# Tuning a nanobody against a DUF3310 domain-containing protein

The target, a DUF3310 domain-containing protein or one domain of it: MGGEHYRSPVQHWDYVELNGLRYTEGCATKYATRNRKKHEDPRQDLEKAIHYVEKVQDLYRNGVLLPRSAPVAITPDAFAAANGLTEDEAEVVRLLTFWESDPELTAALNLLRKMIEEVGA

The starting nanobody: QVQLVESGGGLVQAGGSLRLSCAASGFTSRKAIIWWYRQAPGKEREWVAAISLAIGFTWYADSVKGRFTISRDNAKNTVYLQMNSLKPEDTAVYYCNVKPYLDDGGAGRYWGQGTQVTVSA

Co-folded model of the target and the binder:
């Protein structure tokens, strides 16, 4: 193999698959970290992220989805560094990766809402 | 070792104020969240407030919003919960906890021993 100079960055797909994130967590983290990619409306991606976090919370409250218990293969901080995430984005990824309770999901929602407000400022 | 020590609890009349402290030590990540929970006799533990040490963002449960304020003093590694306009319903043991988001990809949660707050009618 070539040297480390040819390694791909850590992509969101790698983060999801190697850490065992479920569909809703994967979509939530995808949309929370995509808004810097020159979309027509960065708020649309953040609103999608909110909707997926609300779904995680609903599934948890109904006993359908349990928190993940296994250690991750790729840490949120390594993913954040590889993708140039802001501190707010990194915090959302940490919350959505390691949540184990309803208040942690609520914290992610509140942070995403703050991020939307800052786009309008 | 991660250690959390709560202090500042006591007896206060309705309408009064108290300030709780959570002194934290034994972890080096500034990407942790400090959480306040409370538990009244015969009830489940409930979340009250939180602060992100990474970004300084704060979150509150609806039942305390506008009355309680969480803050931090990084020089003392201490988080405070200022509780104003106290009601008898705020009577509980108050706990702080932390998830330091360990570098090995795991996330431990560490609890203090708690401090009693009693609000008399």
């Amino acid at each position: 193999m070539g040297g480390e100079h040819y390694r791909s960055p850590v992509q969101h797909w790698d983060y999801v698959e190697l850490n065992g994130l479920r569909y809703t967590e994967g979509c939530a983290t995808k949309y929370a970290t995509r808004n810097r990619k020159k979309h027509e409306d960065p708020r649309q991606d953040l609103e999608k992220a909110i909707h997926y976090v609300e779904k995680v919370q609903d599934l948890y409250r109904n006993g359908v989805l349990l928190p993940r218990s296994a250690p991750v293969a790729i840490t949120p901080d390594a993913f954040a560094a590889a993708n140039g995430l802001t501190e707010d984005e990194a915090e959302v990824v940490r919350l959505l990766t390691f949540w184990e309770s309803d208040p942690e999901l609520t914290a992610a929602l509140n942070l995403l809402r703050k991020m939307i407000e800052e786009v309008g400022a | 070792q991660v250690q959390l020590v709560e202090s500042g609890g006591g007896l206060v009349q309705a309408g009064g104020s108290l300030r709780l402290s959570c002194a934290a030590s034994g972890f080096t990540s500034r990407k942790a969240i400090i959480w306040w929970y409370r538990q009244a006799p015969g009830k489940e533990r409930e979340w009250v407030a939180a602060i992100s040490l990474a970004i300084g963002f704060t979150w509150y449960a609806d039942s305390v919003k506008g009355r309680f304020t969480i803050s931090r003093d990084n020089a003392k590694n201490t988080v405070y919960l200022q509780m104003n306009s106290l009601k008898p319903e705020d009577t509980a043991v108050y706990y702080c906890n932390v998830k330091p988001y360990l570098d090995d990809g795991g996330a431990g949660r560490y609890w203090g021993q708690g401090t009693q707050v009693t609000v008399s009618a």

The site is a helical face of the target running from E87 to K114, with a loop carrying E100 and a flanking stretch from P71 to D77. Numbering is sequential along each chain, not an antibody scheme. All structures and outcomes here are computed, not measured. Each variant changes the best nanobody so far, called the template.

## The CDR loops and the target's charges

If we make K31I/W59F, do we lose predicted affinity?

Result: Yes, it falls sharply. In CDR1, K31 forms a salt bridge with target D77; in CDR2, W59 hydrogen-bonds to the backbone of target A107. Neither replacement has a polar side chain, but the variant has no reliable pose to show which matters.

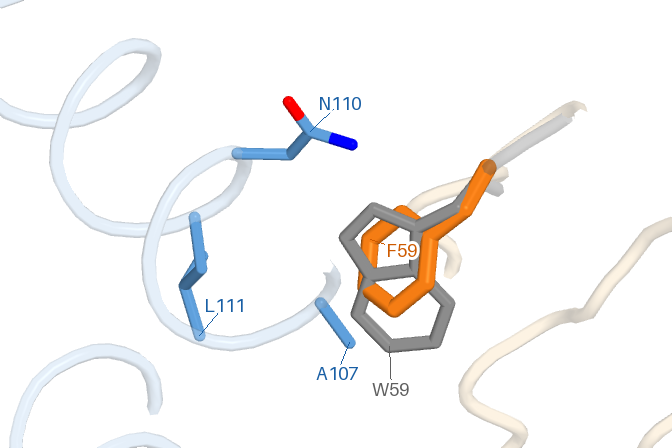
W59F near target A107, N110 and L111, laid onto the template's pose, with the old side chain gray, the new orange and the target blue. In every panel, a dashed line is a polar contact in that particular model; the description keeps to bonds found in a majority of the models.

True or false: D103N/G105P, in CDR3, would boost predicted affinity.

Result: False; it drops steeply, and no dependable pose emerges. D103 only grazes target T75, while G105 makes a backbone hydrogen bond with target V72. Proline lacks a backbone NH and restricts the loop, which may disrupt that pairing.

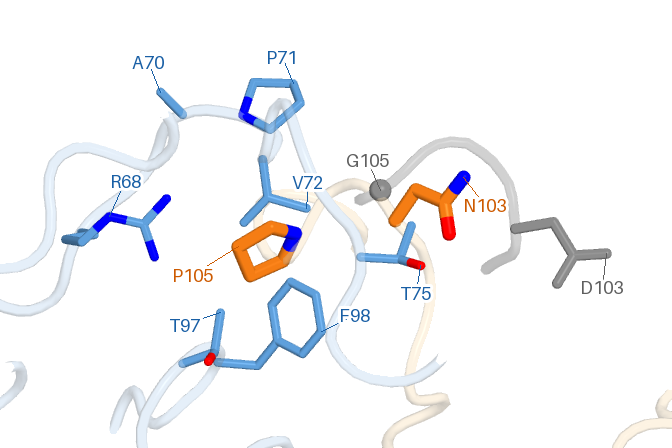
D103N/G105P near target P71, V72 and T75, laid onto the template's pose.

Does R109S, in CDR3, weaken modelled binding?

Result: Yes, greatly. R109 forms salt bridges with target E100 and E104. Serine is short and neutral, and the pose becomes uncertain, suggesting that this acidic patch needs a positive partner.

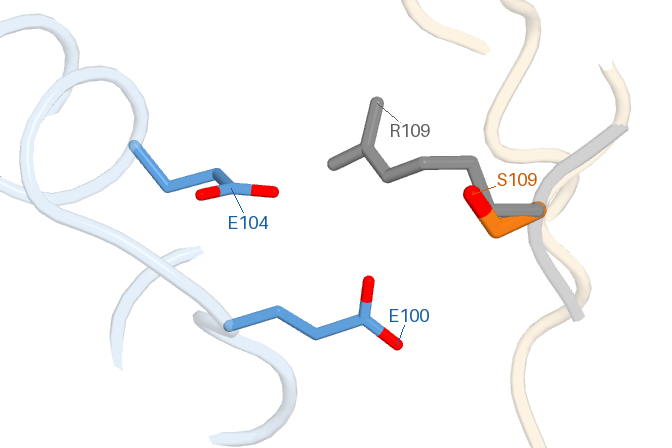
R109S beside target E100 and E104.

Does K99L/G105N, in CDR3, make the binder less effective in the prediction?

Result: Yes, far less, with no settled pose. K99 pairs with target E100 and E104 and hydrogen-bonds to the backbone of target F98. Leucine's side chain can do neither, though G105N may also contribute.

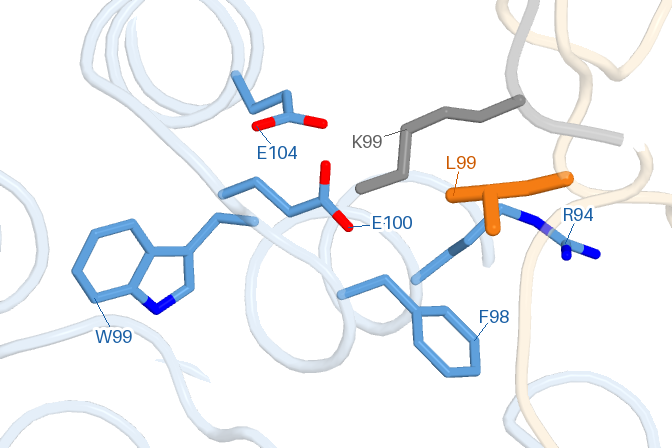
K99L near target F98, E100 and E104.

## The helical face

Does K31R/I55V sacrifice predicted binding strength?

Result: Yes, heavily. Arginine keeps the charge facing target D77 but is bulkier near the positive target R94. Valine shortens CDR2's I55, which rests against target E87, E91 and L111. Without a trustworthy pose, either could be responsible.

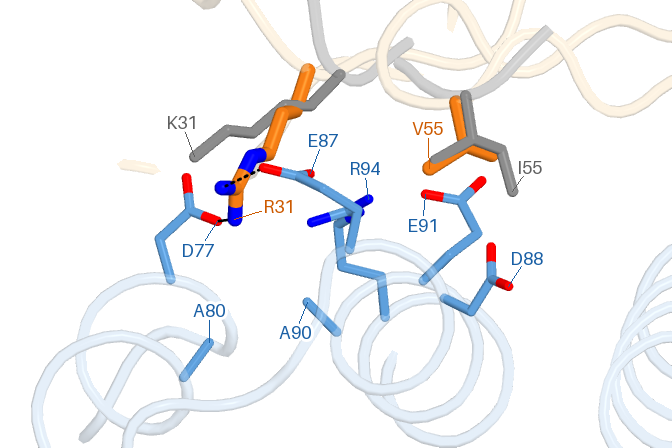
K31R/I55V near target D77, E87, E91 and R94.

Would you expect W35V/K99V to help the binder engage the target?

Result: No, it should hinder engagement severely. CDR1's W35 covers target P103 and E104, and K99 supplies charge to the same region. The valines remove both a broad ring and a cation, plausibly explaining why no clear pose forms.

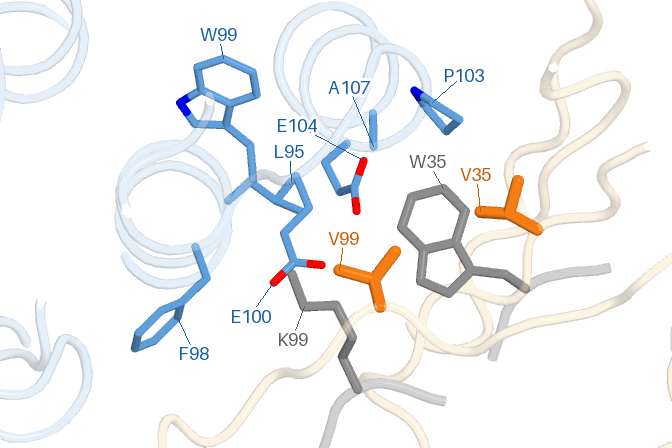
W35V/K99V near target E100, P103 and E104.

If we make F57L/W59E, in CDR2, does computed affinity fall?

Result: Yes, a long way, and the placement is unreliable. F57 lies against target N110, L111 and K114, and W59 against target A107 and N110. Trading both rings for smaller groups, one acidic, probably covers this helix poorly.

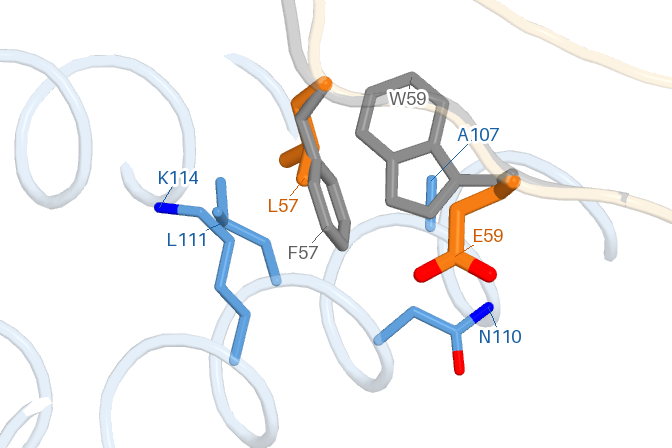
F57L/W59E near target A107, N110, L111 and K114, laid onto the template's pose.

True or false: A54P/F57W, in CDR2, would raise predicted affinity.

Result: False; it plunges. A54 just brushes target E91 and R94. Proline could distort the loop, or tryptophan could crowd F57's place by target L111; the pose is too uncertain to tell.

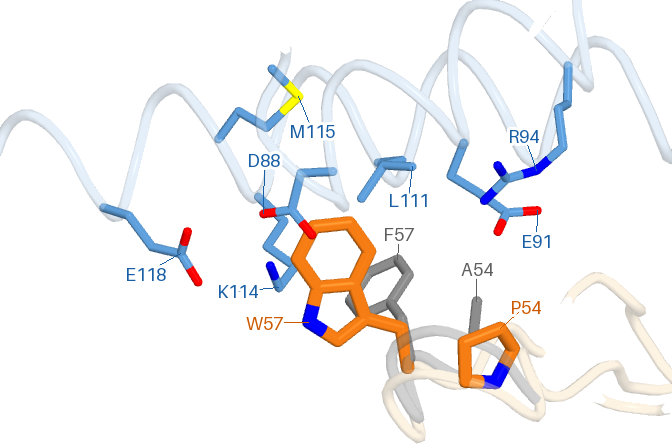
A54P/F57W near target E91, R94, L111 and K114, laid onto the template's pose.

Does A54H/Y101Q weaken predicted binding?

Result: Yes, drastically, leaving no credible pose. CDR3's Y101 lies against target R94 and F98, good partners for an aromatic ring. Glutamine gives up that ring, while histidine adds bulk near target E91.

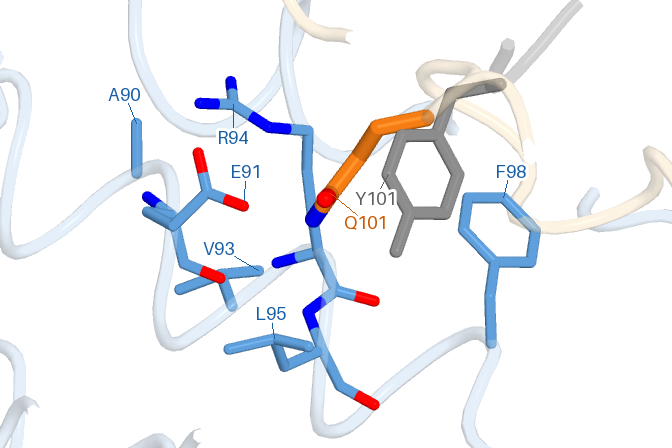
Y101Q near target R94 and F98, laid onto the template's pose.

Does F57Y/G105Y render the modelled binder less effective?

Result: Yes, much less, and its position is unresolved. One change adds a hydroxyl to the ring by target L111; the other puts a large ring where glycine meets target V72. Either might fit badly.

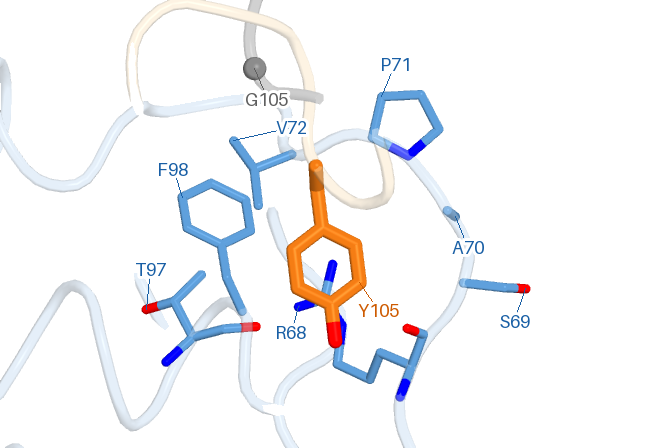
G105Y near target P71 and V72, laid onto the template's pose.

Does S52T/K99I sacrifice computed binding strength?

Result: Yes, a great deal, with no convincing pose. CDR2's S52 hydrogen-bonds to target E91, as threonine could in principle. Isoleucine cannot pair with target E100 and E104. Every hydrophobic replacement of K99 so far fares badly, though always alongside another change.

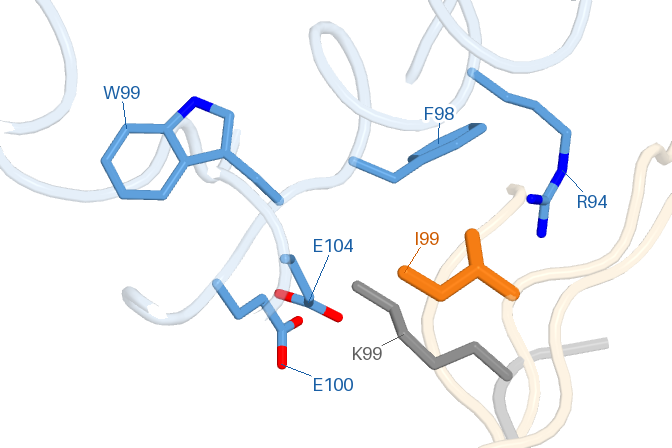
K99I near target F98, E100 and E104.

## Around target V72 and E91

Would you expect G105N alone to help engagement?

Result: No, it should hinder it, plainly but not drastically. Asparagine touches target V72 and hydrogen-bonds to its backbone, replacing glycine's backbone-to-backbone bond. However, K99 loses its salt bridge with target E104, perhaps because CDR3 shifts. The steeper fall with K99L/G105N suggests that K99L carries its own cost.

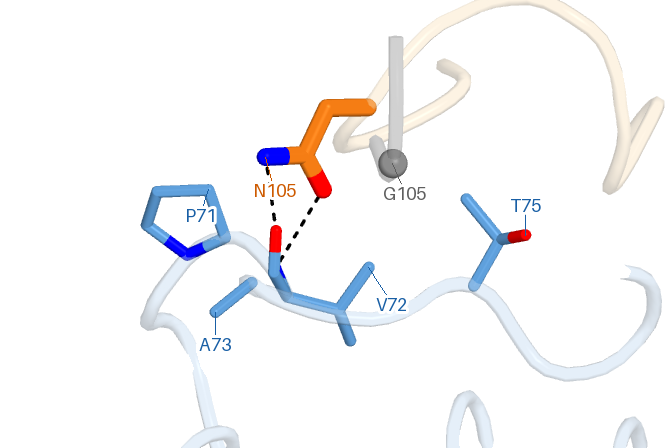
G105N beside target P71, V72 and T75.

If we make A54F, do we lose predicted affinity?

Result: Yes, it falls steeply, and no firm pose remains. A bulky nonpolar ring probably fits poorly by the charged target E91 and R94, which alanine hardly reaches.

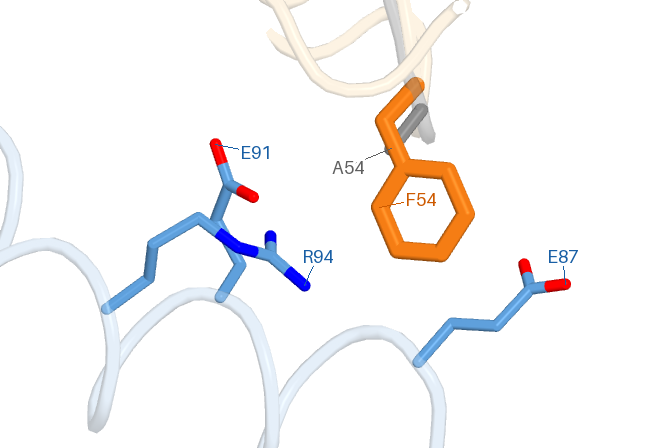
A54F near target E87, E91 and R94.

True or false: W59Y would boost predicted affinity.

Result: True, it goes up. Tyrosine gives up tryptophan's contact with target N110 and its bond to the backbone of target A107. It still rests on that alanine and gains a hydrogen bond to target E91, whose carboxylate suits a hydroxyl. This variant becomes the template.

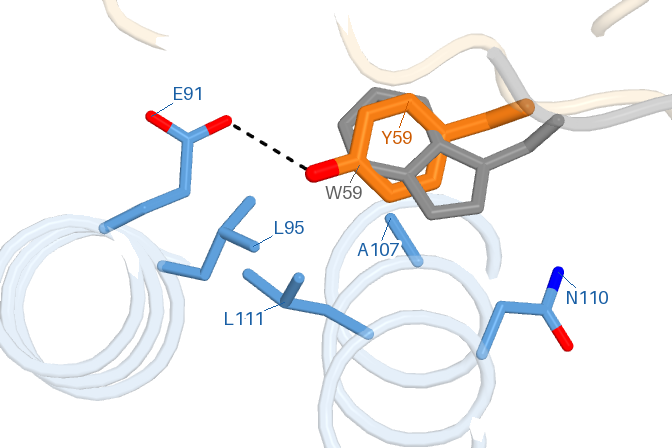
W59Y among target E91, A107 and N110.

Does A54S/G108E weaken modelled binding?

Result: No, it strengthens it. Serine hydrogen-bonds to target E91 and R94, which alanine only skims, so a small polar group seems to suit this spot. CDR3 position 108 makes no lasting contact before or after, though an indirect effect is possible. Both changes join W59Y in the template.

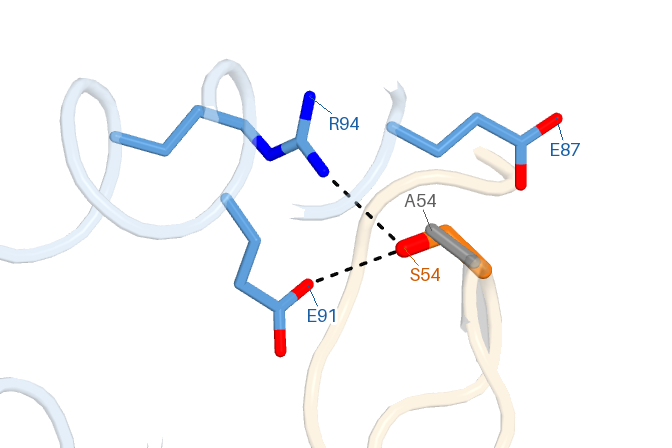
A54S near target E87, E91 and R94.

## CDR1 and the central helices

Does K31P/S54A make the binder less effective in the prediction?

Result: Yes, far less, without a dependable pose. Alanine cannot keep serine's bonds to target E91 and R94. K31, which in this template leans on target R94, becomes a proline that may also bend CDR1.

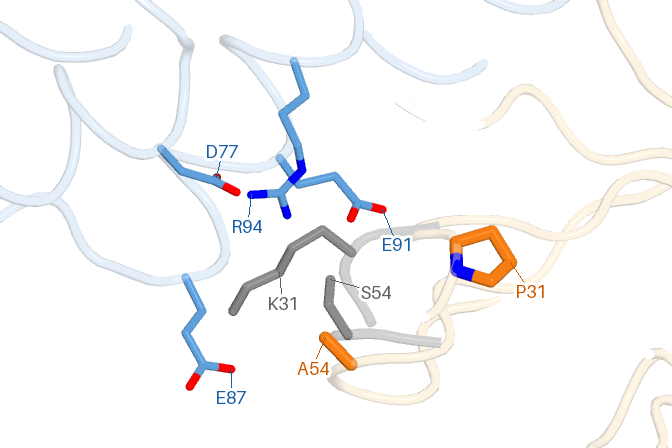
K31P/S54A near target D77, E91 and R94, laid onto the template's pose.

Does I33V/D104V sacrifice predicted binding strength?

Result: Yes, severely, and the pose is doubtful. CDR1's I33 nestles against target E91 and L95, which valine may reach less well. CDR3's D104 scarcely meets target P71 and V72, but could help shape its loop.

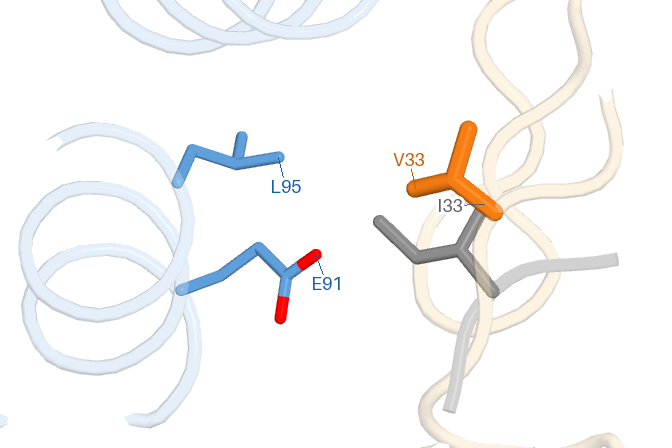
I33V near target E91 and L95.

Would you expect Y59W/P100L to help engagement?

Result: Yes, it should help greatly. Tryptophan trades tyrosine's bond to target E91 for its original contacts with target A107 and N110. K31 leaves its packing on target R94 and regains its salt bridge with target D77. CDR3 position 100 has no steady contact as proline or leucine. Since tyrosine wins the earlier comparison, leucine may help by reshaping CDR3, but neither change is tested alone here. Both are kept.

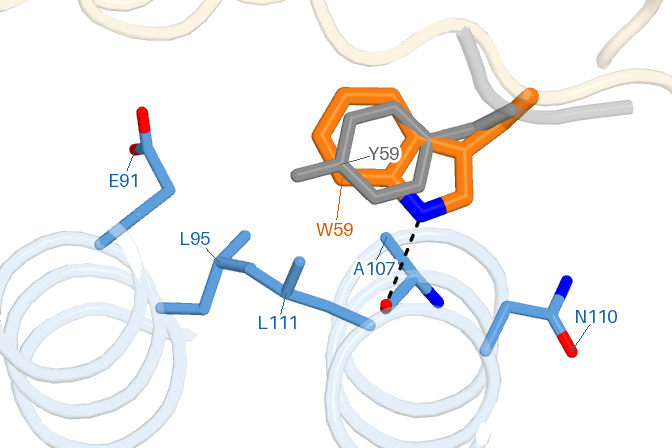
Y59W among target E91, A107 and N110.

## The whole interface

This last variant is the best overall. It carries A54S, P100L and G108E, and is predicted to bind far better than the start, with a confidently modelled interface.

Its sequence: QVQLVESGGGLVQAGGSLRLSCAASGFTSRKAIIWWYRQAPGKEREWVAAISLSIGFTWYADSVKGRFTISRDNAKNTVYLQMNSLKPEDTAVYYCNVKLYLDDGGAERYWGQGTQVTVSA

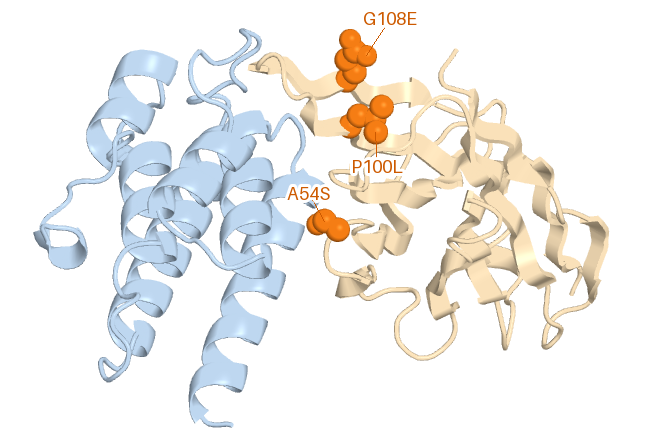
The final complex, with the target pale blue, the binder pale orange and side chains that differ from the start as orange spheres.

The predictions favor long positive side chains at binder positions 99 and 109, facing target E100 and E104, and lysine at 31 for target D77. Around target E91 and R94, they favor small hydrogen-bonding groups, S52 and S54.

The binder's packing comes from I33 and I55 on the helices and from aromatic rings: W35 and framework W47 by target P103, F57 by target L111, Y101 by target F98, and tryptophan or tyrosine at 59 over target A107. Much of this rests on paired changes or modelled contacts alone. Glycine is favored at binder position 105, pairing with the backbone of target V72, while L100 and E108 accompany gains that their contacts do not explain.

The predictions argue against removing the positive charges of CDR3, placing a bulky ring at binder position 54, or adding a side chain at 105.